Mutating an antibody Fv against Rab-7B

The site on Rab-7B, a small GTPase from Dictyostelia, posed a problem of mixed chemistry. Its largely helical surface interleaved acidic and basic side chains with hydrophobic ones, so a binder had to cover the nonpolar patches without stranding the neighbouring charges. All structures and binding effects described here were computed, not measured.

Target sequence: MTKGRKIIKVVIIGEKSVGKTSILRRYVDKRFVTLKPTIGVDFVMVSENMVTLQLWDTSGQERFRSLEISYYRGADYCILVFDVTNEKTLYDLKLWRDDFIEKTEIRDPILFPFIILGNKIDDPNRVVTEKAAIQWCKDNIGGNLTYFDTSAKDNINIEQVFKHISNQCENQPQSNEIPPEQLISLTEKKSNQSSCC

Starting design: VH: QVQLVQSGAEVKKPGSSVKVSCKASGGSIYDFGVSWVRQAPGQGLEWMGGISLYFDRTNYAQKFQGRVTITADESTSTAYMELSSLRSEDTAVYYCARANLPSGGVLDIWGQGTMVTVSS VL: DIQMTQSPSTLSASVGDRVTITCRASRDIGKNLAWYQQKPGKAPKLLIYLASKLQSGVPSRFSGSGSGTEFTLTISSLQPDDFATYYCQQNYRYLQYTFGGGTKVEIK

Predicted starting complex, target first:
Amino acid sequence: MTKGRKIIKVVIIGEKSVGKTSILRRYVDKRFVTLKPTIGVDFVMVSENMVTLQLWDTSGQERFRSLEISYYRGADYCILVFDVTNEKTLYDLKLWRDDFIEKTEIRDPILFPFIILGNKIDDPNRVVTEKAAIQWCKDNIGGNLTYFDTSAKDNINIEQVFKHISNQCENQPQSNEIPPEQLISLTEKKSNQSSCC
Amino acid sequence: QVQLVQSGAEVKKPGSSVKVSCKASGGSIYDFGVSWVRQAPGQGLEWMGGISLYFDRTNYAQKFQGRVTITADESTSTAYMELSSLRSEDTAVYYCARANLPSGGVLDIWGQGTMVTVSS
Amino acid sequence: DIQMTQSPSTLSASVGDRVTITCRASRDIGKNLAWYQQKPGKAPKLLIYLASKLQSGVPSRFSGSGSGTEFTLTISSLQPDDFATYYCQQNYRYLQYTFGGGTKVEIK
Repeated sequence: MTKGRKIIKVVIIGEKSVGKTSILRRYVDKRFVTLKPTIGVDFVMVSENMVTLQLWDTSGQERFRSLEISYYRGADYCILVFDVTNEKTLYDLKLWRDDFIEKTEIRDPILFPFIILGNKIDDPNRVVTEKAAIQWCKDNIGGNLTYFDTSAKDNINIEQVFKHISNQCENQPQSNEIPPEQLISLTEKKSNQSSCC
Repeated sequence: QVQLVQSGAEVKKPGSSVKVSCKASGGSIYDFGVSWVRQAPGQGLEWMGGISLYFDRTNYAQKFQGRVTITADESTSTAYMELSSLRSEDTAVYYCARANLPSGGVLDIWGQGTMVTVSS
Repeated sequence: DIQMTQSPSTLSASVGDRVTITCRASRDIGKNLAWYQQKPGKAPKLLIYLASKLQSGVPSRFSGSGSGTEFTLTISSLQPDDFATYYCQQNYRYLQYTFGGGTKVEIK
């Protein structure tokens, strides 16, 4: 497999205990990852079709319900996760969206691709229906958003979320093509990472 | 249901400070944000700032930055707004209001208002 | 800060009239707009949230519309209880708000 695939940064945010890490762990299970998580590593690299997904797990960093800007910087997609058994975690998504927008300084959040996950649909104590969540998010989060019901426990829709991202990126005409190893080769090449491309 | 009850009217001299309280009943101030809004006689509403204990955030309108301090005490379920260096143009009714997150953060419950008069 | 421009500042109308008040945001706020009614000596009362949704207990003659930067509040048939001042307010980000200048609806 050749290096130089398009790298897509995806951040996964939401309230503590909604299952962010469980979703990530379910997706990477039985997959080859380029970087294994170690103490202090906040992301993994996963090859998906013609792109490489850089997935940032933010669990354990939700103190004060805000994240360091380095988690958000350069994100191409933002996954907002809530727990369908706890209505408050849905409403919290507006503040998580605000934190993301503020720290990334996105000029046009209406165009930014947010993905909403209603997690833990396997739980019989579900109180947020798919229809209610979609409507609330359209009204309060707004913009270019997609919704999935998910269950990390029962492996429902986990693959579909990340395949959706990879499919959207394959249909885009261009991107920055600076692979992770480009940083290593900076001493060998002009720094044409012309950051804008 | 949630109710917001504010401290009583105050008369202050120029250069002093005022601290208005807003006590929540029927719910915890930890669970919703509180905004402070003022209205000078015959004038419109001015958003001053707000606090969310849940997100540990306090925001101020640019006009009031440096003169207003908004705090909250979860144990008493009370929010406070302190405005310093008072001038005659600070004569106004000061409201607190709940910022209801399920409805997008709109101000759906208001305190009764606190008249602050600044005169020599 | 997101600027909110409300017009007209004053409006004279008769009972039964259709009244339209407009509000313009300096940037796209989606549907994050609320409308409030205020009567003299009273705190404001929420009428409309998310541009078009009626708050519980608000008469159906009130309606809101718009998204992005342009918004309207409409009273389909003005009643005596509706003579008041109306304010729009953007809530694009939580606890970072701005009010419009207000529209006083007076009896003609």

Numbering runs sequentially along each chain rather than by an antibody scheme, and binder residues are marked VH or VL. Each candidate was made from the incumbent, the best design up to that point, and compared with it.

1. The VL Y94D variant's affinity probably sank far below the incumbent's. This CDR-L3 tyrosine had packed on the target's L95 while its backbone hydrogen-bonded to D98. The candidate had no reliable pose, but aspartate plausibly gave up the hydrophobic contact and brought negative charge to an already acidic stretch of helix.

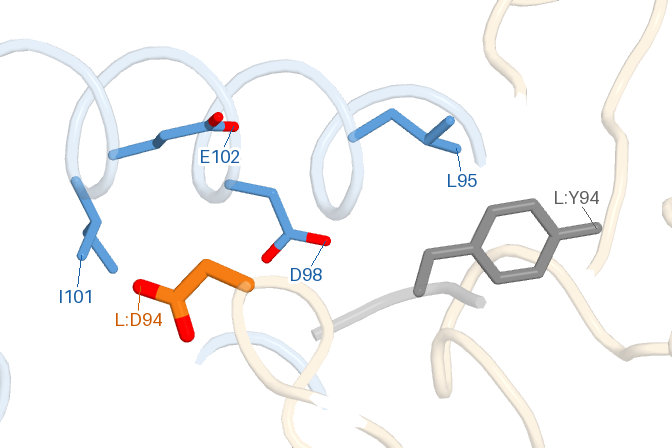
VL Y94D overlaid on the earlier pose near target L95 and D98, with the old side chain gray, the new one orange and target residues blue. These views use one predicted model apiece and draw its polar contacts as dashes; only those that persist from model to model count as bonds in the text.

2. What VH Y54T/S103E did to predicted binding was reduce it sharply. In CDR-H2, VH Y54 had hydrogen-bonded to the target's E15 and D92, packed on R65, K88 and D92, and bonded to R65 through its backbone. VH S103, in CDR-H3, had only grazed the target's N140. Threonine probably lacked the tyrosine's reach, although the placement was uncertain and either mutation could have been responsible.

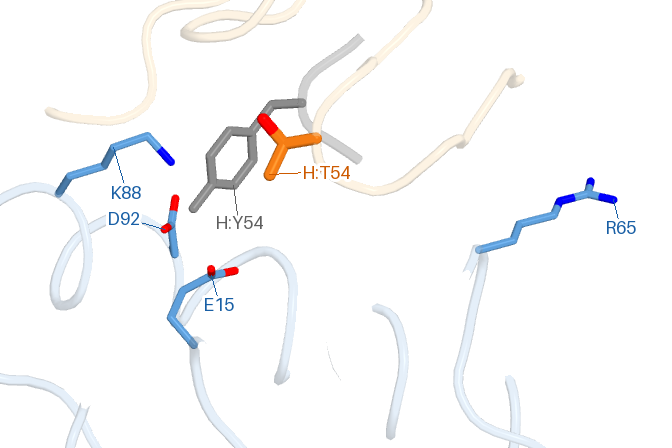
VH Y54T with target E15, R65, K88 and D92.

3. The VH Y54F form was expected to grip the target far less tightly. Phenylalanine kept the ring but lacked the hydroxyl needed to hydrogen-bond to the target's E15 and D92, and no dependable pose emerged. A ring alone was apparently insufficient among these charged residues.

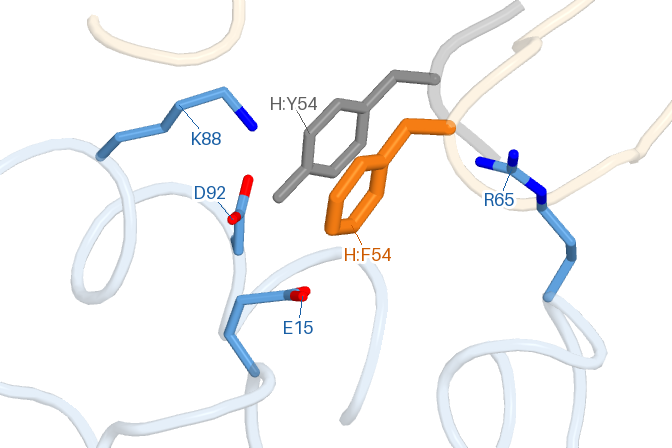
VH Y54F with target E15, R65, K88 and D92.

4. With VH G104Q, affinity probably fell well below the incumbent's. The CDR-H3 glycine had made backbone hydrogen bonds to the target's K94 and N140. The candidate could not be placed with confidence; a side chain may have obstructed that close approach or disfavored a backbone conformation available to glycine.

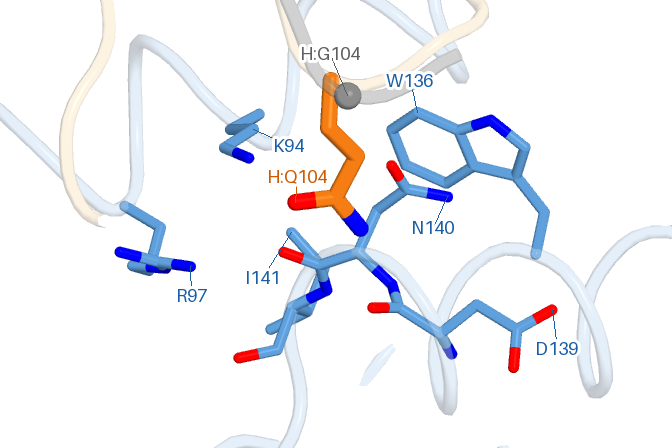
VH G104Q overlaid on the earlier pose, near target K94 and N140.

5. The modelled effect of VL N91W was a large loss of binding. The CDR-L3 asparagine had hydrogen-bonded through its backbone to the target's K94. Tryptophan could in principle do the same, so its bulk may have displaced the loop, but the pose was too uncertain to show this.

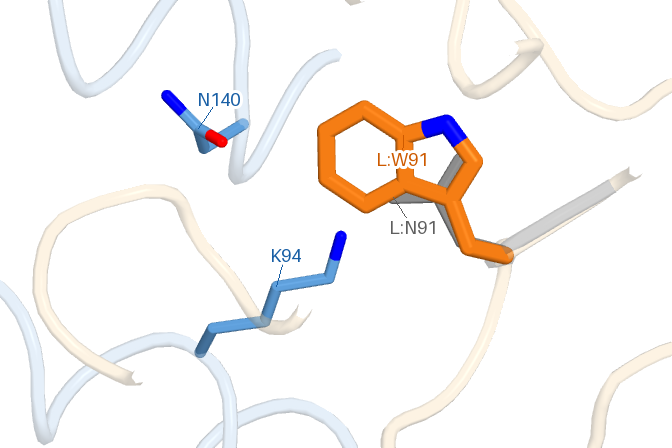
VL N91W overlaid on the earlier pose, near target K94 and N140.

6. The VH L101G form was predicted to hold the target much more loosely. This CDR-H3 leucine had rested against Y91, K94 and L95 on the target helix. Glycine offered no side chain to cover that patch and may also have loosened the loop. No convincing complex was found.

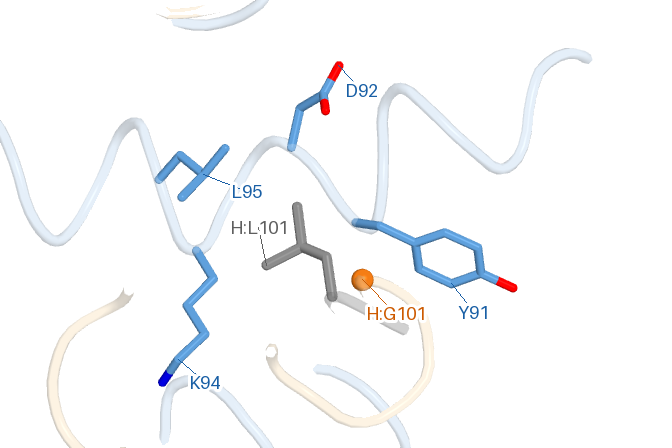
VH L101G with target Y91, K94 and L95.

7. The VL R93H variant's affinity probably rose above the incumbent's. The CDR-L3 arginine had lain against the target's D98 and E102 without forming a salt bridge. Histidine hydrogen-bonded to D98 and packed on both D98 and I101, while VL Q96 gained a hydrogen bond to E102. A compact polar ring seemed to fit this acidic stretch better than a long, flexible cation. The candidate became the incumbent.

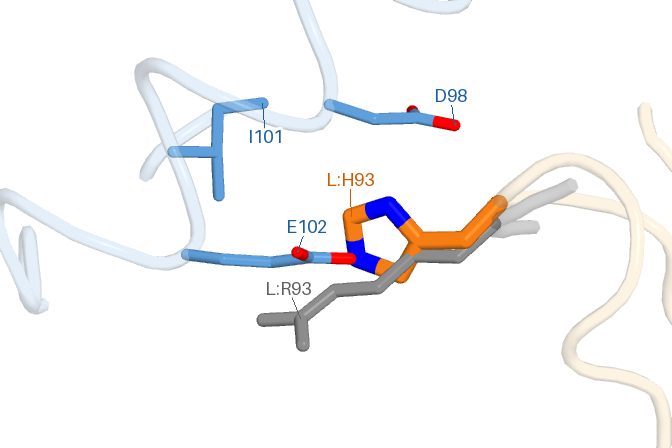
VL R93H with target D98, I101 and E102.

8. VH Y54R/P102G reduced computed binding severely and left no credible pose. In this incumbent, VH Y54 had packed on the target's K88 and D92 and kept its backbone bond to R65. VH P102, in CDR-H3, had packed on the target's Y91 and made a backbone hydrogen bond to W136. Arginine may have been repelled by K88 and R65, and glycine removed proline's packing surface and rigidity, but their effects could not be separated.

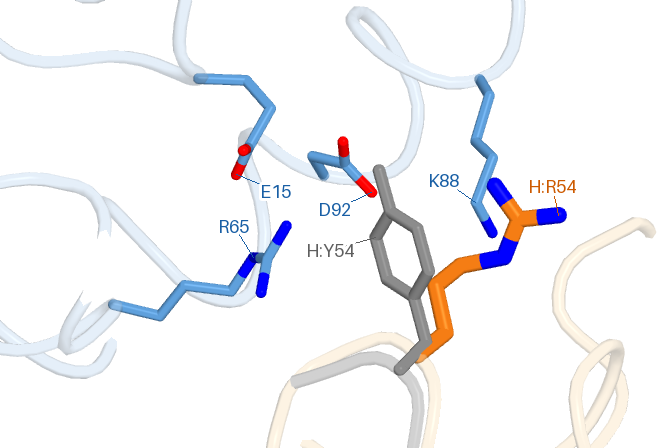
VH Y54R overlaid on the earlier pose, near target R65, K88 and D92.

9. The VL K53R/Y94W form was expected to grip far less tightly. The arginine, in CDR-L2, preserved the salt bridge to the target's D139, and the tryptophan preserved the packing on L95 and the backbone bond to D98. Elsewhere, packing was lost between VH L101 and target K94, VL L50 and target N140, and VL H93 and target I101. The larger side chains may have shifted the fit, though these changes hardly explained so large a drop.

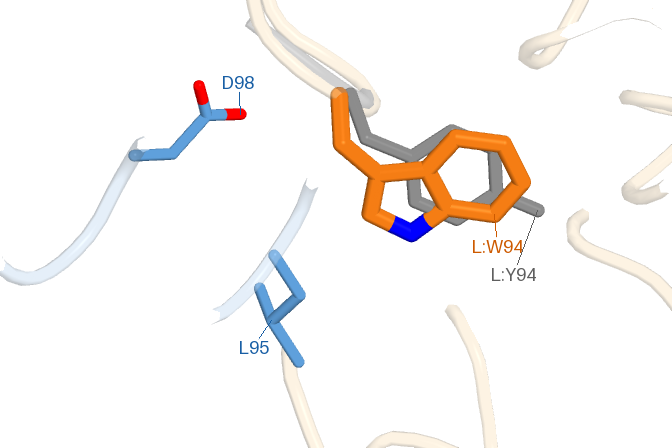
VL Y94W with target L95 and D98.

10. The affinity of VH P102R probably dropped far beneath the incumbent's. The mutation replaced the compact ring that had sat on the target's Y91 with a long, charged chain. With no trustworthy pose, it could only be inferred that proline had supplied packing and had shaped the loop for its backbone bond to the target's W136.

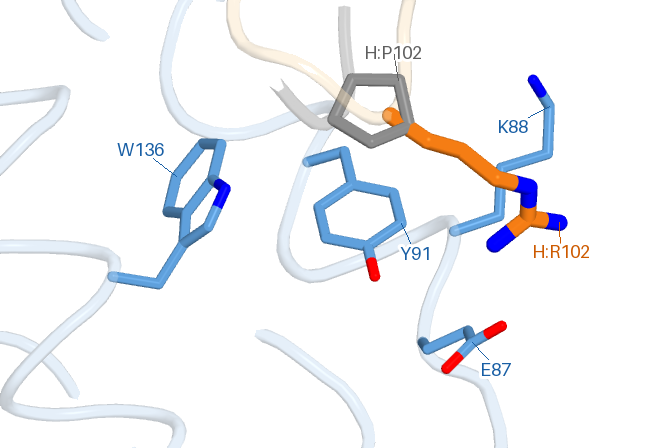
VH P102R overlaid on the earlier pose, near target Y91 and W136.

11. What VH R57V/L101F did to predicted binding was weaken it greatly. VH R57, in CDR-H2, had formed salt bridges to the target's D99 and E102 in the starting design, but in this incumbent it only packed on L95. Valine shortened that reach, while phenylalanine may have been too bulky for leucine's place against the target's Y91, K94 and L95. The pose was unresolved, as was each mutation's share of the loss.

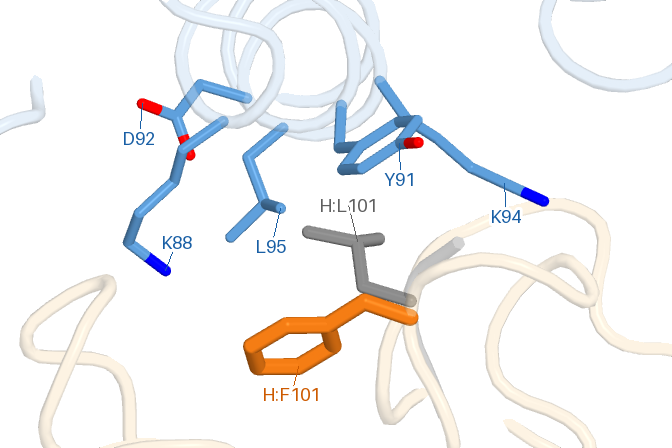
VH L101F overlaid on the earlier pose, near target Y91, K94 and L95.

12. The VL L50I form was predicted to grip the target more tightly. In CDR-L2, leucine had packed on the target's D139 and N140. Isoleucine touched only D139, but VL K31 in CDR-L1 gained a salt bridge to that aspartate. The benefit may therefore have been indirect, with the altered branching letting the lysine reach a partner. The mutation was carried forward.

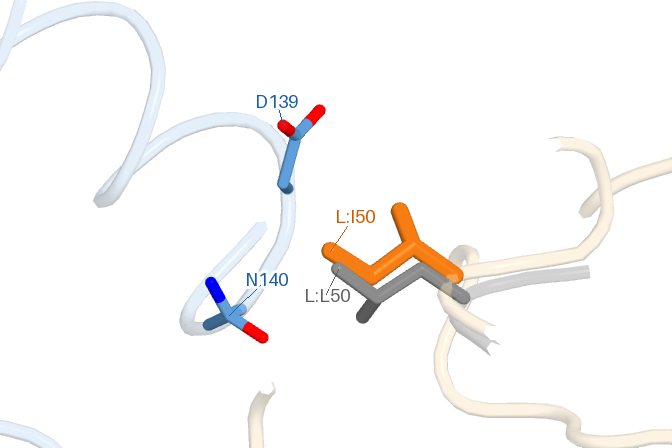
VL L50I with target D139 and N140.

13. With VH G104P/VL I50V, affinity probably sank a long way below the incumbent's, and the binding geometry became uncertain. Proline, being rigid and lacking an amide hydrogen, was unlikely to reproduce glycine's backbone bonds to the target's K94 and N140. Valine also trimmed the side chain resting on the target's D139, so the loss could not be assigned to proline alone.

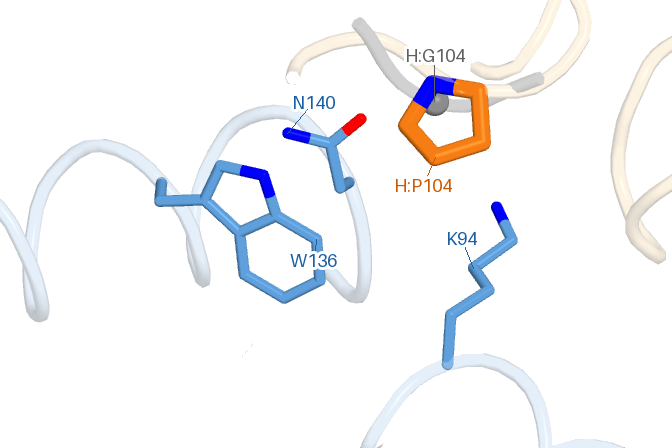
VH G104P with target K94, W136 and N140.

14. The computed effect of VL K53S/N91K was much weaker binding, without a well-defined pose. Serine removed the charge that had paired with the target's D139. The new lysine sat at a position whose backbone had bonded to the target's K94, possibly bringing like charges together. Either change could have contributed.

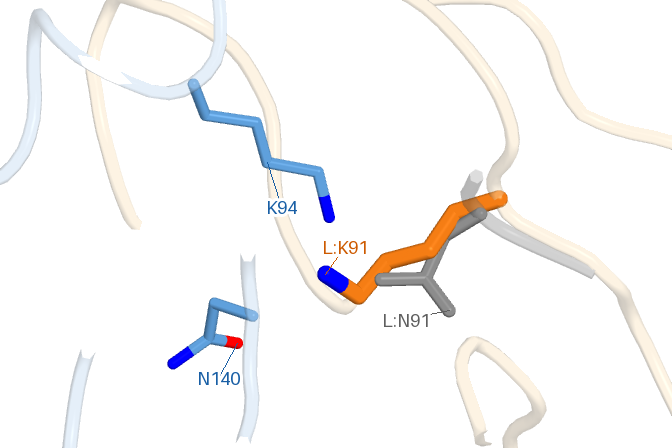
VL N91K overlaid on the earlier pose, near target K94 and N140.

15. The VL D28W/Y92F form was expected to hold the target more firmly. In CDR-L1, aspartate had touched only the target's I110, whereas tryptophan spread across P109, I110, G142 and G143. In CDR-L3, phenylalanine kept the tyrosine's backbone bond and packing with the target's R97 and added packing on I101. Both mutations plausibly improved nonpolar coverage, though neither was tested alone. They entered the incumbent together.

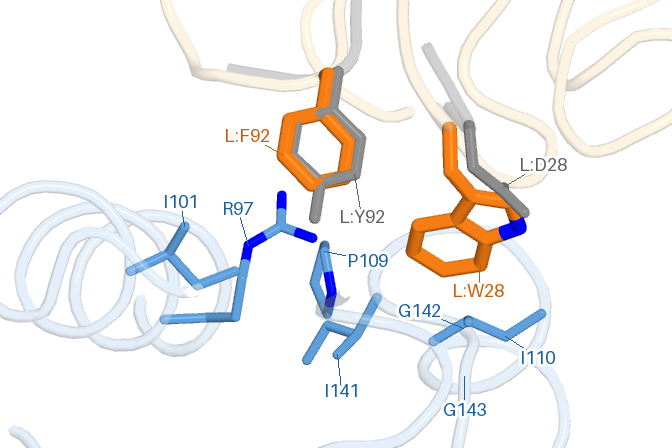
VL D28W/Y92F with target R97, I101, P109, I110, G142 and G143.

16. The VH G104F variant's affinity probably lay far below the incumbent's. A large ring now occupied the position where the backbone had met the target's K94 and N140, and no reliable arrangement was obtained. Together with the glutamine result, this suggested that the position needed glycine's small size or conformational freedom.

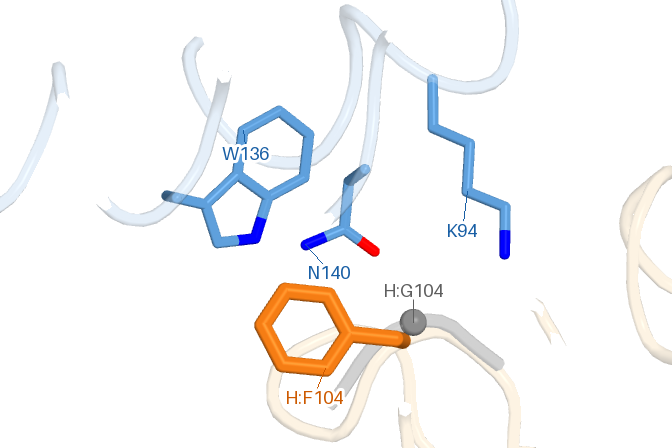
VH G104F with target K94, W136 and N140.

17. What VH F55G did to modelled binding was reduce it. The CDR-H2 phenylalanine had packed on the target's R65, D92 and L95, whereas glycine only brushed R65 and L95. VH Y54 picked up packing on D92 and L95, and VL F92 gained a backbone bond to the target's K94. However, VH L101 and VH G104 lost their contacts with K94, and VL F92 lost its packing on the target's I101. The rearrangement apparently did not make up for the missing ring.

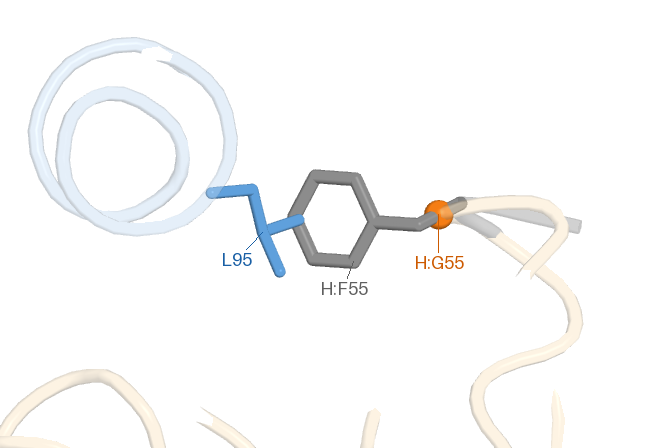
VH F55G near target L95, with the old binder overlaid on the new pose.

The best design overall was candidate 15, carrying VL D28W/L50I/Y92F/R93H with VH unchanged. It was predicted to bind far better than the starting design, and its interface was modelled with confidence.

Final design: VH: QVQLVQSGAEVKKPGSSVKVSCKASGGSIYDFGVSWVRQAPGQGLEWMGGISLYFDRTNYAQKFQGRVTITADESTSTAYMELSSLRSEDTAVYYCARANLPSGGVLDIWGQGTMVTVSS VL: DIQMTQSPSTLSASVGDRVTITCRASRWIGKNLAWYQQKPGKAPKLLIYIASKLQSGVPSRFSGSGSGTEFTLTISSLQPDDFATYYCQQNFHYLQYTFGGGTKVEIK

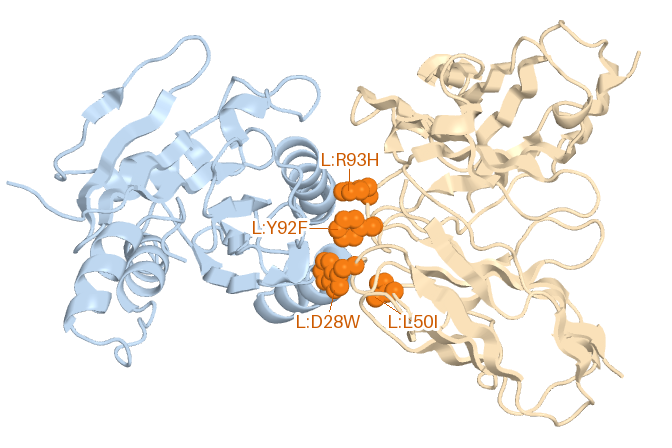
The final complex, with the target pale blue, the binder pale orange and side chains that differ from the start as orange spheres.

The predictions favored preserving the contacts around the target's Y91, K94 and L95. That meant a mid-sized hydrophobe at VH L101, proline at VH P102, glycine at VH G104 and aromatic rings at VH F55 and VL Y94. They also favored the modest side chain of VL N91, whose backbone bonded to the target's K94. Near the target's R65 and K88, tyrosine was preferred at VH Y54, although its hydrogen-bond partners varied between models.

Predicted gains came from the VL loops: histidine at VL 93 against the target's D98, isoleucine at VL 50 with VL K31 and VL K53 pairing with the target's D139, and, as a pair, tryptophan at VL 28 over the target's P109 and I110 and phenylalanine at VL 92 against R97 and I101. The predictions argued against adding bulk at VH G104 or VL N91, placing an acid at VL Y94 or a long cation at VH P102, removing the hydroxyl of VH Y54, and cutting VH L101 or VH F55 back to glycine.